# A nanobody against a Desulfovibrio phage baseplate plug protein

An asparagine stands out on the helical face of this site, where two loops of the starting nanobody both formed hydrogen bonds to it. It belongs to the target, a phage baseplate plug family protein from Desulfovibrio, possibly represented here by a single domain.

Target sequence: MLELPLEATVNQEFLVTLGEQDCTVALYQRGAGMYLDLRVGGVTVCQGAICQPGIGIIQAATDTFEGQLYMLDERSRPDQQQAPQWTGLGTRWRLYWLTPEEVDEVETANFEAALNG

Starting nanobody: EVQLVESGGGLVQAGDSLRLSCTASGRSFSNDIMAWFRQAPGKEREFVSVIYLRSGRTDYADSVRGRFSISADSAKNTVYLQMNSLKPEDTAVYYCAVGPLFPNGPVTDPRSYLHWGQGTQVTVSS

Computed backbone of the complex, before any changes:
Amino acid sequence: MLELPLEATVNQEFLVTLGEQDCTVALYQRGAGMYLDLRVGGVTVCQGAICQPGIGIIQAATDTFEGQLYMLDERSRPDQQQAPQWTGLGTRWRLYWLTPEEVDEVETANFEAALNG
Amino acid sequence: EVQLVESGGGLVQAGDSLRLSCTASGRSFSNDIMAWFRQAPGKEREFVSVIYLRSGRTDYADSVRGRFSISADSAKNTVYLQMNSLKPEDTAVYYCAVGPLFPNGPVTDPRSYLHWGQGTQVTVSS
Repeated sequence: MLELPLEATVNQEFLVTLGEQDCTVALYQRGAGMYLDLRVGGVTVCQGAICQPGIGIIQAATDTFEGQLYMLDERSRPDQQQAPQWTGLGTRWRLYWLTPEEVDEVETANFEAALNG
Repeated sequence: EVQLVESGGGLVQAGDSLRLSCTASGRSFSNDIMAWFRQAPGKEREFVSVIYLRSGRTDYADSVRGRFSISADSAKNTVYLQMNSLKPEDTAVYYCAVGPLFPNGPVTDPRSYLHWGQGTQVTVSS
């Protein structure tokens, strides 16, 4: 999994290569919500996707983007999870890219833990 | 803003079936964990069933295994709970919830879930 470095700012836009995918990422706060726009090459994948802790940001089916983006709240307890705020970007809230295989691995681990709990 | 709306509850007799629906609005959840919980009067909210929307994997509380079935229709952004062979002890308010893949918390713990619906009442008379 790859961390996308963030600045603690209300708006940012940056280029990043994720695997072989040349991406433009915009991340911005409007009111209480943190939103992400993604383009791969010149193709828009999503606009205004809400960033919620630990929930995949790219929710629409797409053939133009491989993997998934997660905004993670670095606090580990489920009851301490909070929506991202711009002041904590890059510290409390970090953005990660996972390959499809990495998402499969995480889901499998979660499913196996539920069976054994 | 994310909203979950449950529907399909009602008053039925023991042995009957009901199908609950949970429709999400504000965004799609095709890569997330969705669950049903229920709460009977005077009791704590308890786990009923979970579906992993990416893979289609499912699990159930022992009290409902074999009688209840969870499924999803991603095109309608909707999760279903088919409840067969209903018993009076199934009487409760049923809630749907969305949970994150991270952190990897117990799916049976209500505190693992970020968004909740308002609930739908299911009453099973003997």

All structures and outcomes were computed, and no affinity was measured. Each trial made one mutation in the reference, meaning the best design up to that point. Numbering runs sequentially along each chain and follows no antibody scheme.

## CDR1 and CDR2

The first trial, R27→S, replaced a CDR1 arginine that lay against target I50 and hydrogen-bonded to the backbone of target I50 and G56. Recognition of the target was predicted to improve, and the variant became the reference. The serine merely grazed target Q59, and nearby binder residues also lost contacts, so the contacts do not explain the gain.

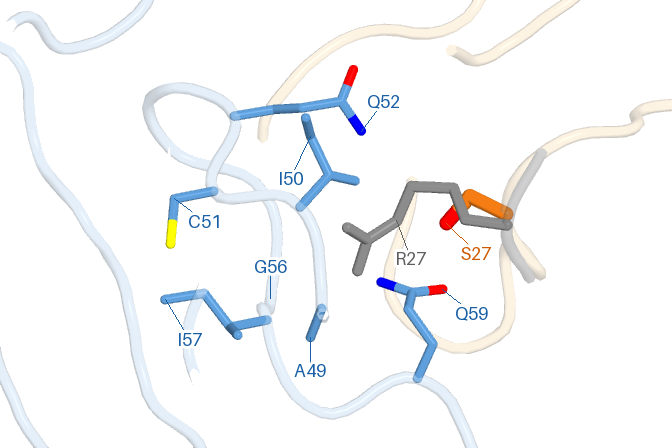
R27→S near target I50, G56 and Q59, with the old side chain gray, the new one orange and target residues blue. These views use one predicted model apiece and draw its polar contacts as dashes; a bond that most other predictions lack is treated as absent in the text.

Y52→F removed the hydroxyl from a CDR2 tyrosine that rested on target E107, N110 and F111 and hydrogen-bonded to N110. The modelled interaction lost much of its strength. The ring kept only E107 and N110, the hydrogen bond vanished, and binder F102 lost its backbone bond to target G54. The hydroxyl may have helped position the ring on the helix.

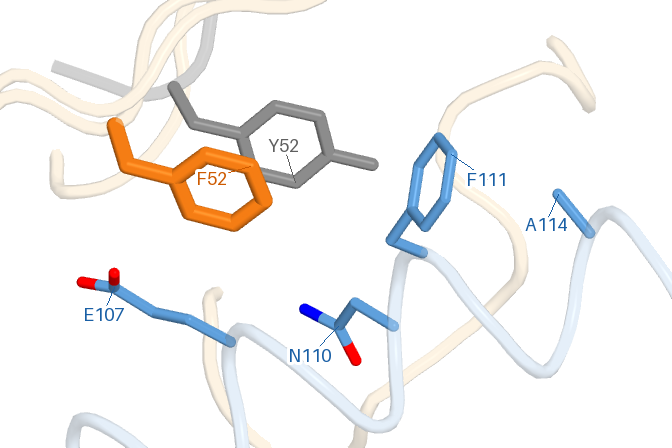
Y52→F beside target E107, N110 and F111.

## CDR3 and its surroundings

G105→N added a side chain to a CDR3 glycine that brushed target P78 and N110. With it, the binder was predicted to grip far worse. No reliable binding geometry emerged, perhaps because the loop needed glycine's small size or unusual backbone angles.

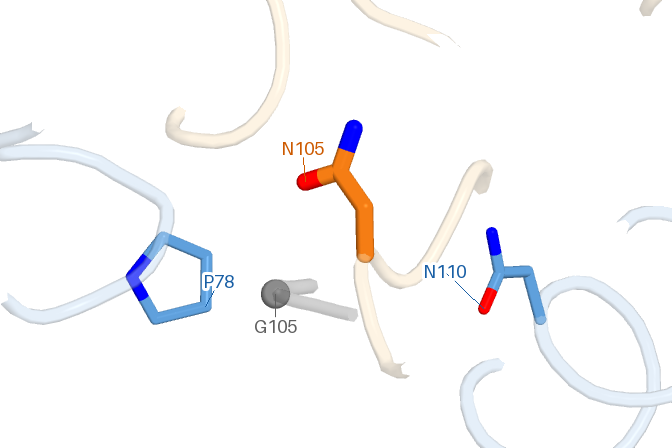
G105→N near target P78 and N110.

The neighbouring N104→Y exchanged an asparagine that touched and hydrogen-bonded to target N110. Relative to the reference, predicted binding was worse. The tyrosine lay on target A109 and N110 without that bond, while binder P103 came away from target P78. The bulky ring may have displaced the loop.

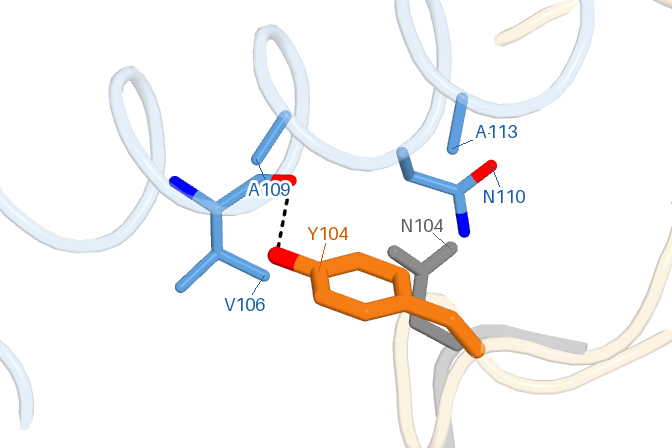
N104→Y beside target A109 and N110.

F102→V shortened a CDR3 residue that nestled among target Y70, L72, L98 and V106 and shared a backbone hydrogen bond with target G54. The calculation suggested much poorer binding, and the complex could not be modelled with confidence. Valine probably lacked the reach to fill this hydrophobic pocket.

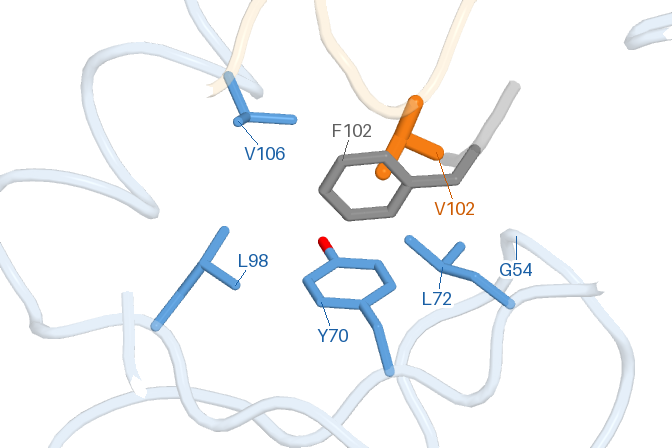
F102→V among target Y70, L72, L98 and V106.

I33→A trimmed a CDR1 isoleucine that only skimmed target N110. Recognition was predicted to deteriorate sharply, with no dependable placement of the binder. So light a contact cannot account for this, and the isoleucine may instead have supported the binder's own loops.

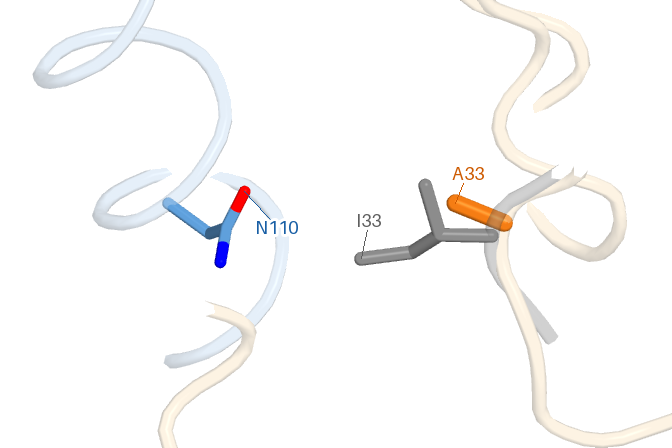
I33→A near target N110, with the variant superimposed on the earlier design's pose.

## The loop edge and the helical face

R111→H altered a CDR3 arginine in marginal contact with target P78 and D79. The modelled interaction kept about the strength of the reference, which was retained. Histidine made the same light contacts, and binder D32 settled onto target I55. A full positive charge seemed unnecessary here.

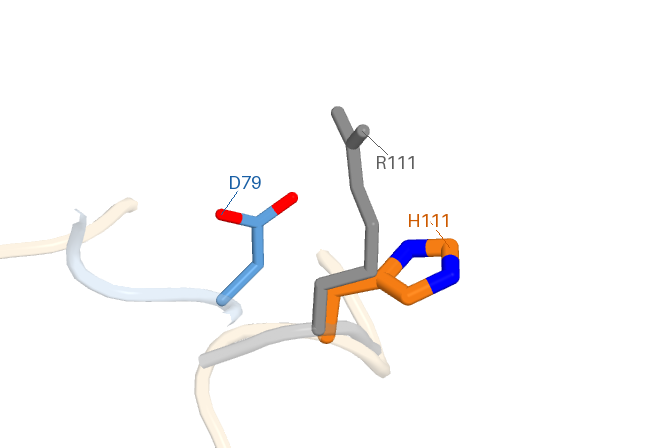
R111→H beside target D79.

R111→E reversed the charge of the same lightly engaged arginine. With glutamate, the binder was expected to grip less well. Its carboxylate sat close to target D79, making repulsion between like charges a plausible cause.

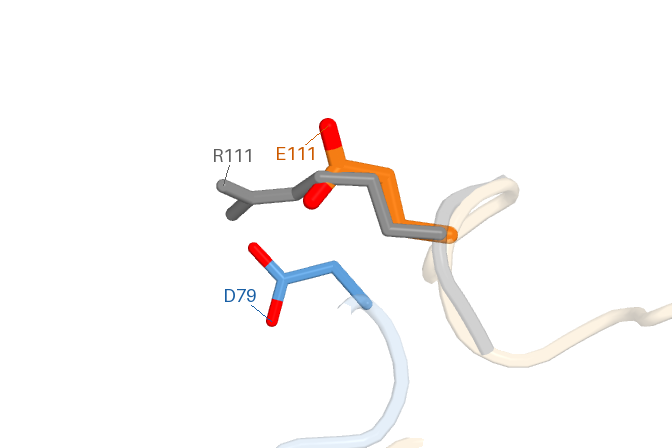
R111→E beside target D79.

L101→Y enlarged a CDR3 leucine that fitted against target Y70, V106 and E107, with its backbone hydrogen-bonded to target G54. Predicted binding was far worse than for the reference, and no trustworthy complex was obtained. The space beside the helix was probably too tight for tyrosine.

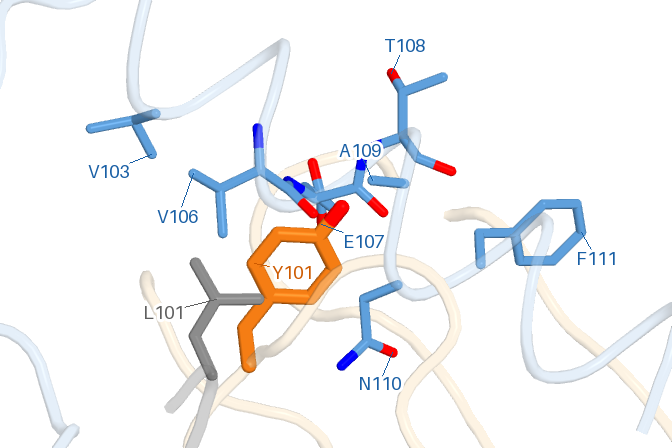
L101→Y near target V106, E107 and N110, with the variant overlaid on the earlier design's pose.

Y52→D put a short acid in place of the tyrosine that covered target E107, N110 and F111. The calculation pointed to much poorer binding and left the binder's position uncertain. Aspartate presumably forfeited both the ring and the hydroxyl's reach to N110, while bringing negative charge near E107.

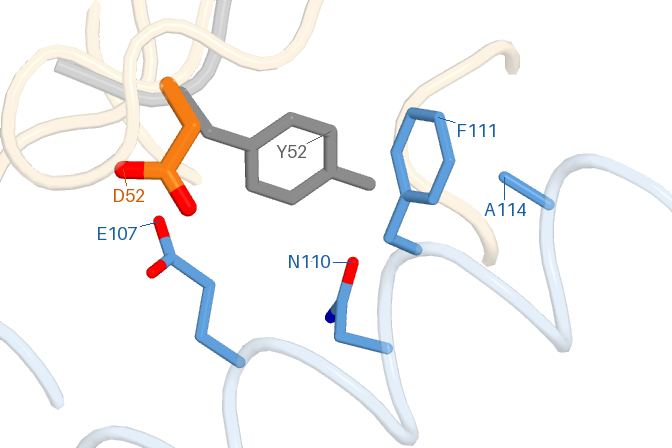
Y52→D near target E107, N110 and F111, with the variant placed in the earlier design's pose.

R111→F introduced a hydrophobic ring where arginine had grazed target P78 and D79. Recognition was predicted to deteriorate greatly. Phenylalanine pressed against D79, where it could offer the carboxylate no polar partner. Unlike arginine and histidine, it may have suited this edge poorly, although that contact hardly explains so large a loss.

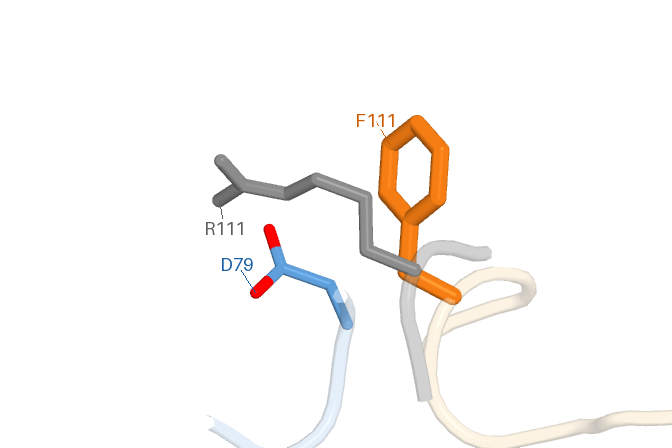
R111→F beside target D79.

## CDR1 and the CDR3 prolines

D32→S changed a CDR1 aspartate that just reached target I55. The modelled interaction held roughly its strength, and the reference stayed. Serine sat more closely on I55, binder N31 gained hydrogen bonds to the backbone of target G56 and I58, and binder L101 gained one to target N110 while leaving target V106. These shifts apparently brought no net benefit.

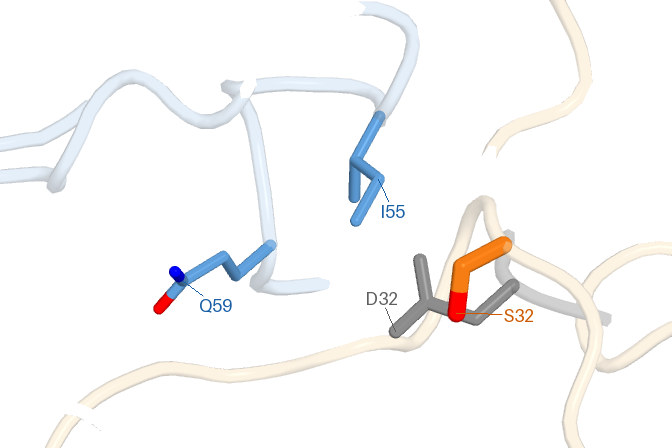
D32→S near target I55 and Q59.

P103→A replaced a CDR3 proline that leaned on target P78 and Q81. With alanine, the predicted grip was about the same, and the mutation was not kept. Alanine made no lasting contact, and the bonds from binder F102 to target G54 and from binder N104 to target N110 disappeared. New contacts from binder D32 to target I55 and binder L101 to target N110 may have compensated.

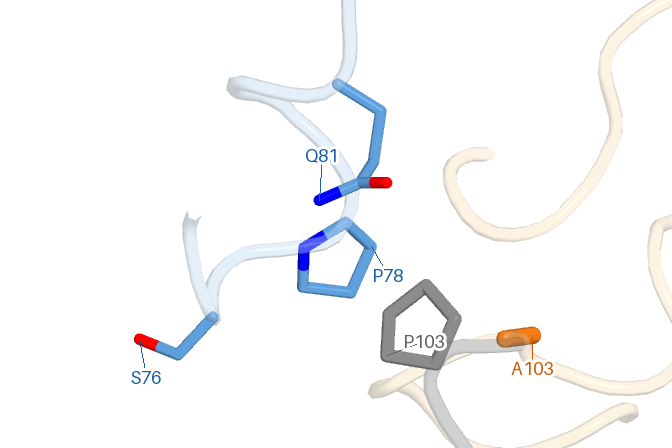
P103→A near target P78 and Q81.

P103→G removed the side chain that met target P78 and Q81 altogether. Predicted binding again matched the reference, which remained in place. Glycine scarcely reached Q81, binder N104 left target N110 and binder R57 loosened against target T108, while CDR1 gained contacts with target I55 and Q59. Both substitutions suggested that this proline was dispensable.

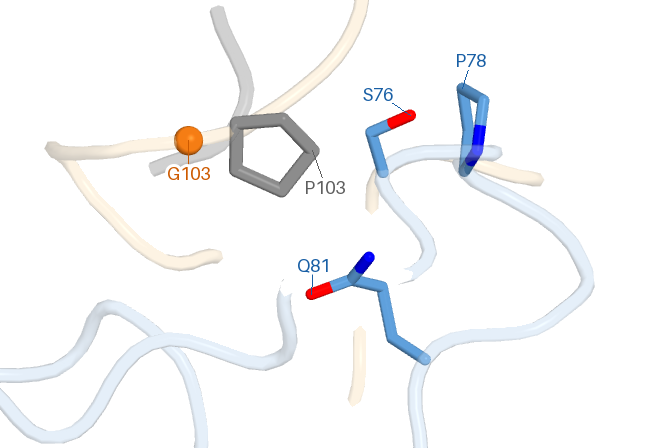
P103→G near target P78 and Q81.

P100→G replaced the binder's CDR3 proline that rested on target G54. The calculation suggested better binding, and this variant, which also carried R27→S, became the reference. Glycine only brushed target G54 and I55, but binder N31 regained its hydrogen bond to the backbone of target I58. A smaller, more flexible residue may have let the loops settle more comfortably.

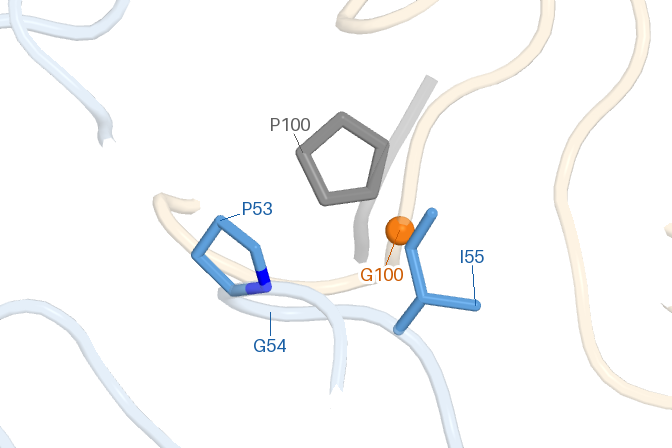
P100→G near target P53, G54 and I55.

## CDR2 along the helix

Y52→F was tried on the new reference, where the tyrosine still lay on target E107, N110 and F111 and hydrogen-bonded to N110. Recognition was predicted to deteriorate, though less severely than before. The ring kept all three neighbours, but neither it nor binder N104 now hydrogen-bonded to N110. New contacts from binder L101 to that asparagine and binder V107 to target A114 apparently did not make up for the missing hydroxyl.

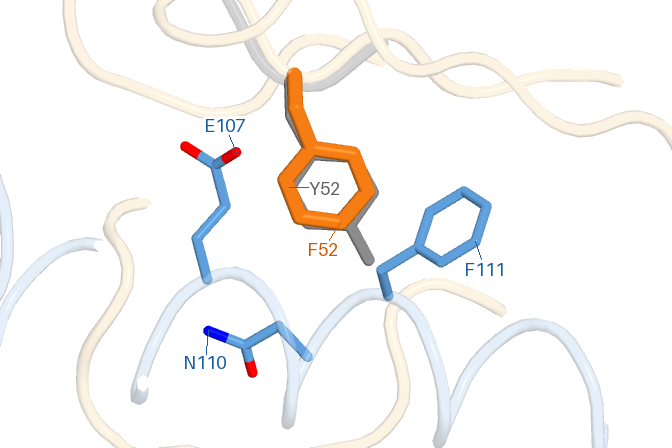
Y52→F beside target E107, N110 and F111.

D59→L exchanged a CDR2 aspartate at the fringe of target F111, A114 and L115. The modelled interaction gained strength, and the variant became the reference. Leucine packed against all three, probably because a nonpolar side chain can cover this patch without the cost of stripping water from a charge. Binder F29 and S30 also gained backbone hydrogen bonds to target Q59, and binder R54 gained one to the backbone of target P100.

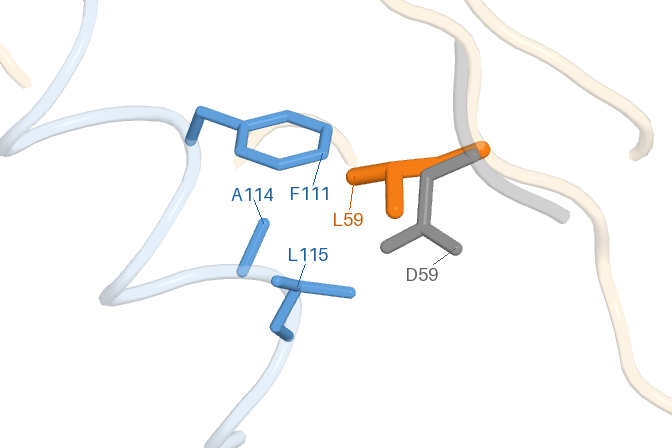
D59→L against target F111, A114 and L115.

## The interface as a whole

The best design combined R27→S, P100→G and D59→L. It was predicted to bind far better than the starting nanobody, and its interface was modelled with confidence.

Final nanobody: EVQLVESGGGLVQAGDSLRLSCTASGSSFSNDIMAWFRQAPGKEREFVSVIYLRSGRTLYADSVRGRFSISADSAKNTVYLQMNSLKPEDTAVYYCAVGGLFPNGPVTDPRSYLHWGQGTQVTVSS

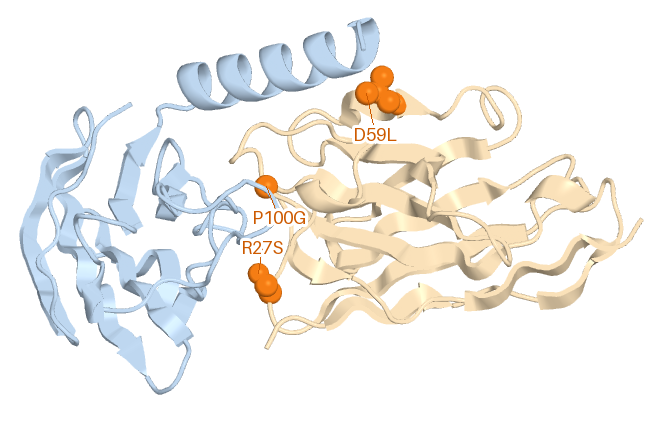
The final complex, with the target pale blue, the binder pale orange and side chains that differ from the start shown as orange spheres.

The predictions favored a hydrophobic CDR3 tip, with leucine at binder position 101 against target V106 and E107, and phenylalanine at 102 in the pocket of target Y70, L72, L98 and V106. Along the helix, they favored tyrosine at binder position 52, hydrogen-bonded to target N110, and leucine at 59 on target F111, A114 and L115. Binder R54 and R57 formed salt bridges with target D104 and E107, and CDR1 hydrogen-bonded to target I58 and Q59, although the salt bridges were never tested by mutation.

Elsewhere in the binder, the models preferred serine at 27, isoleucine at 33, asparagine at 104 and glycine at 100 and 105, while 32 and 103 tolerated smaller residues. They argued against enlarging 101, 104 or 105, shrinking 33 or 102, and removing the hydroxyl at 52. At binder position 111, beside target D79, they accepted arginine or histidine and disfavored glutamate and phenylalanine.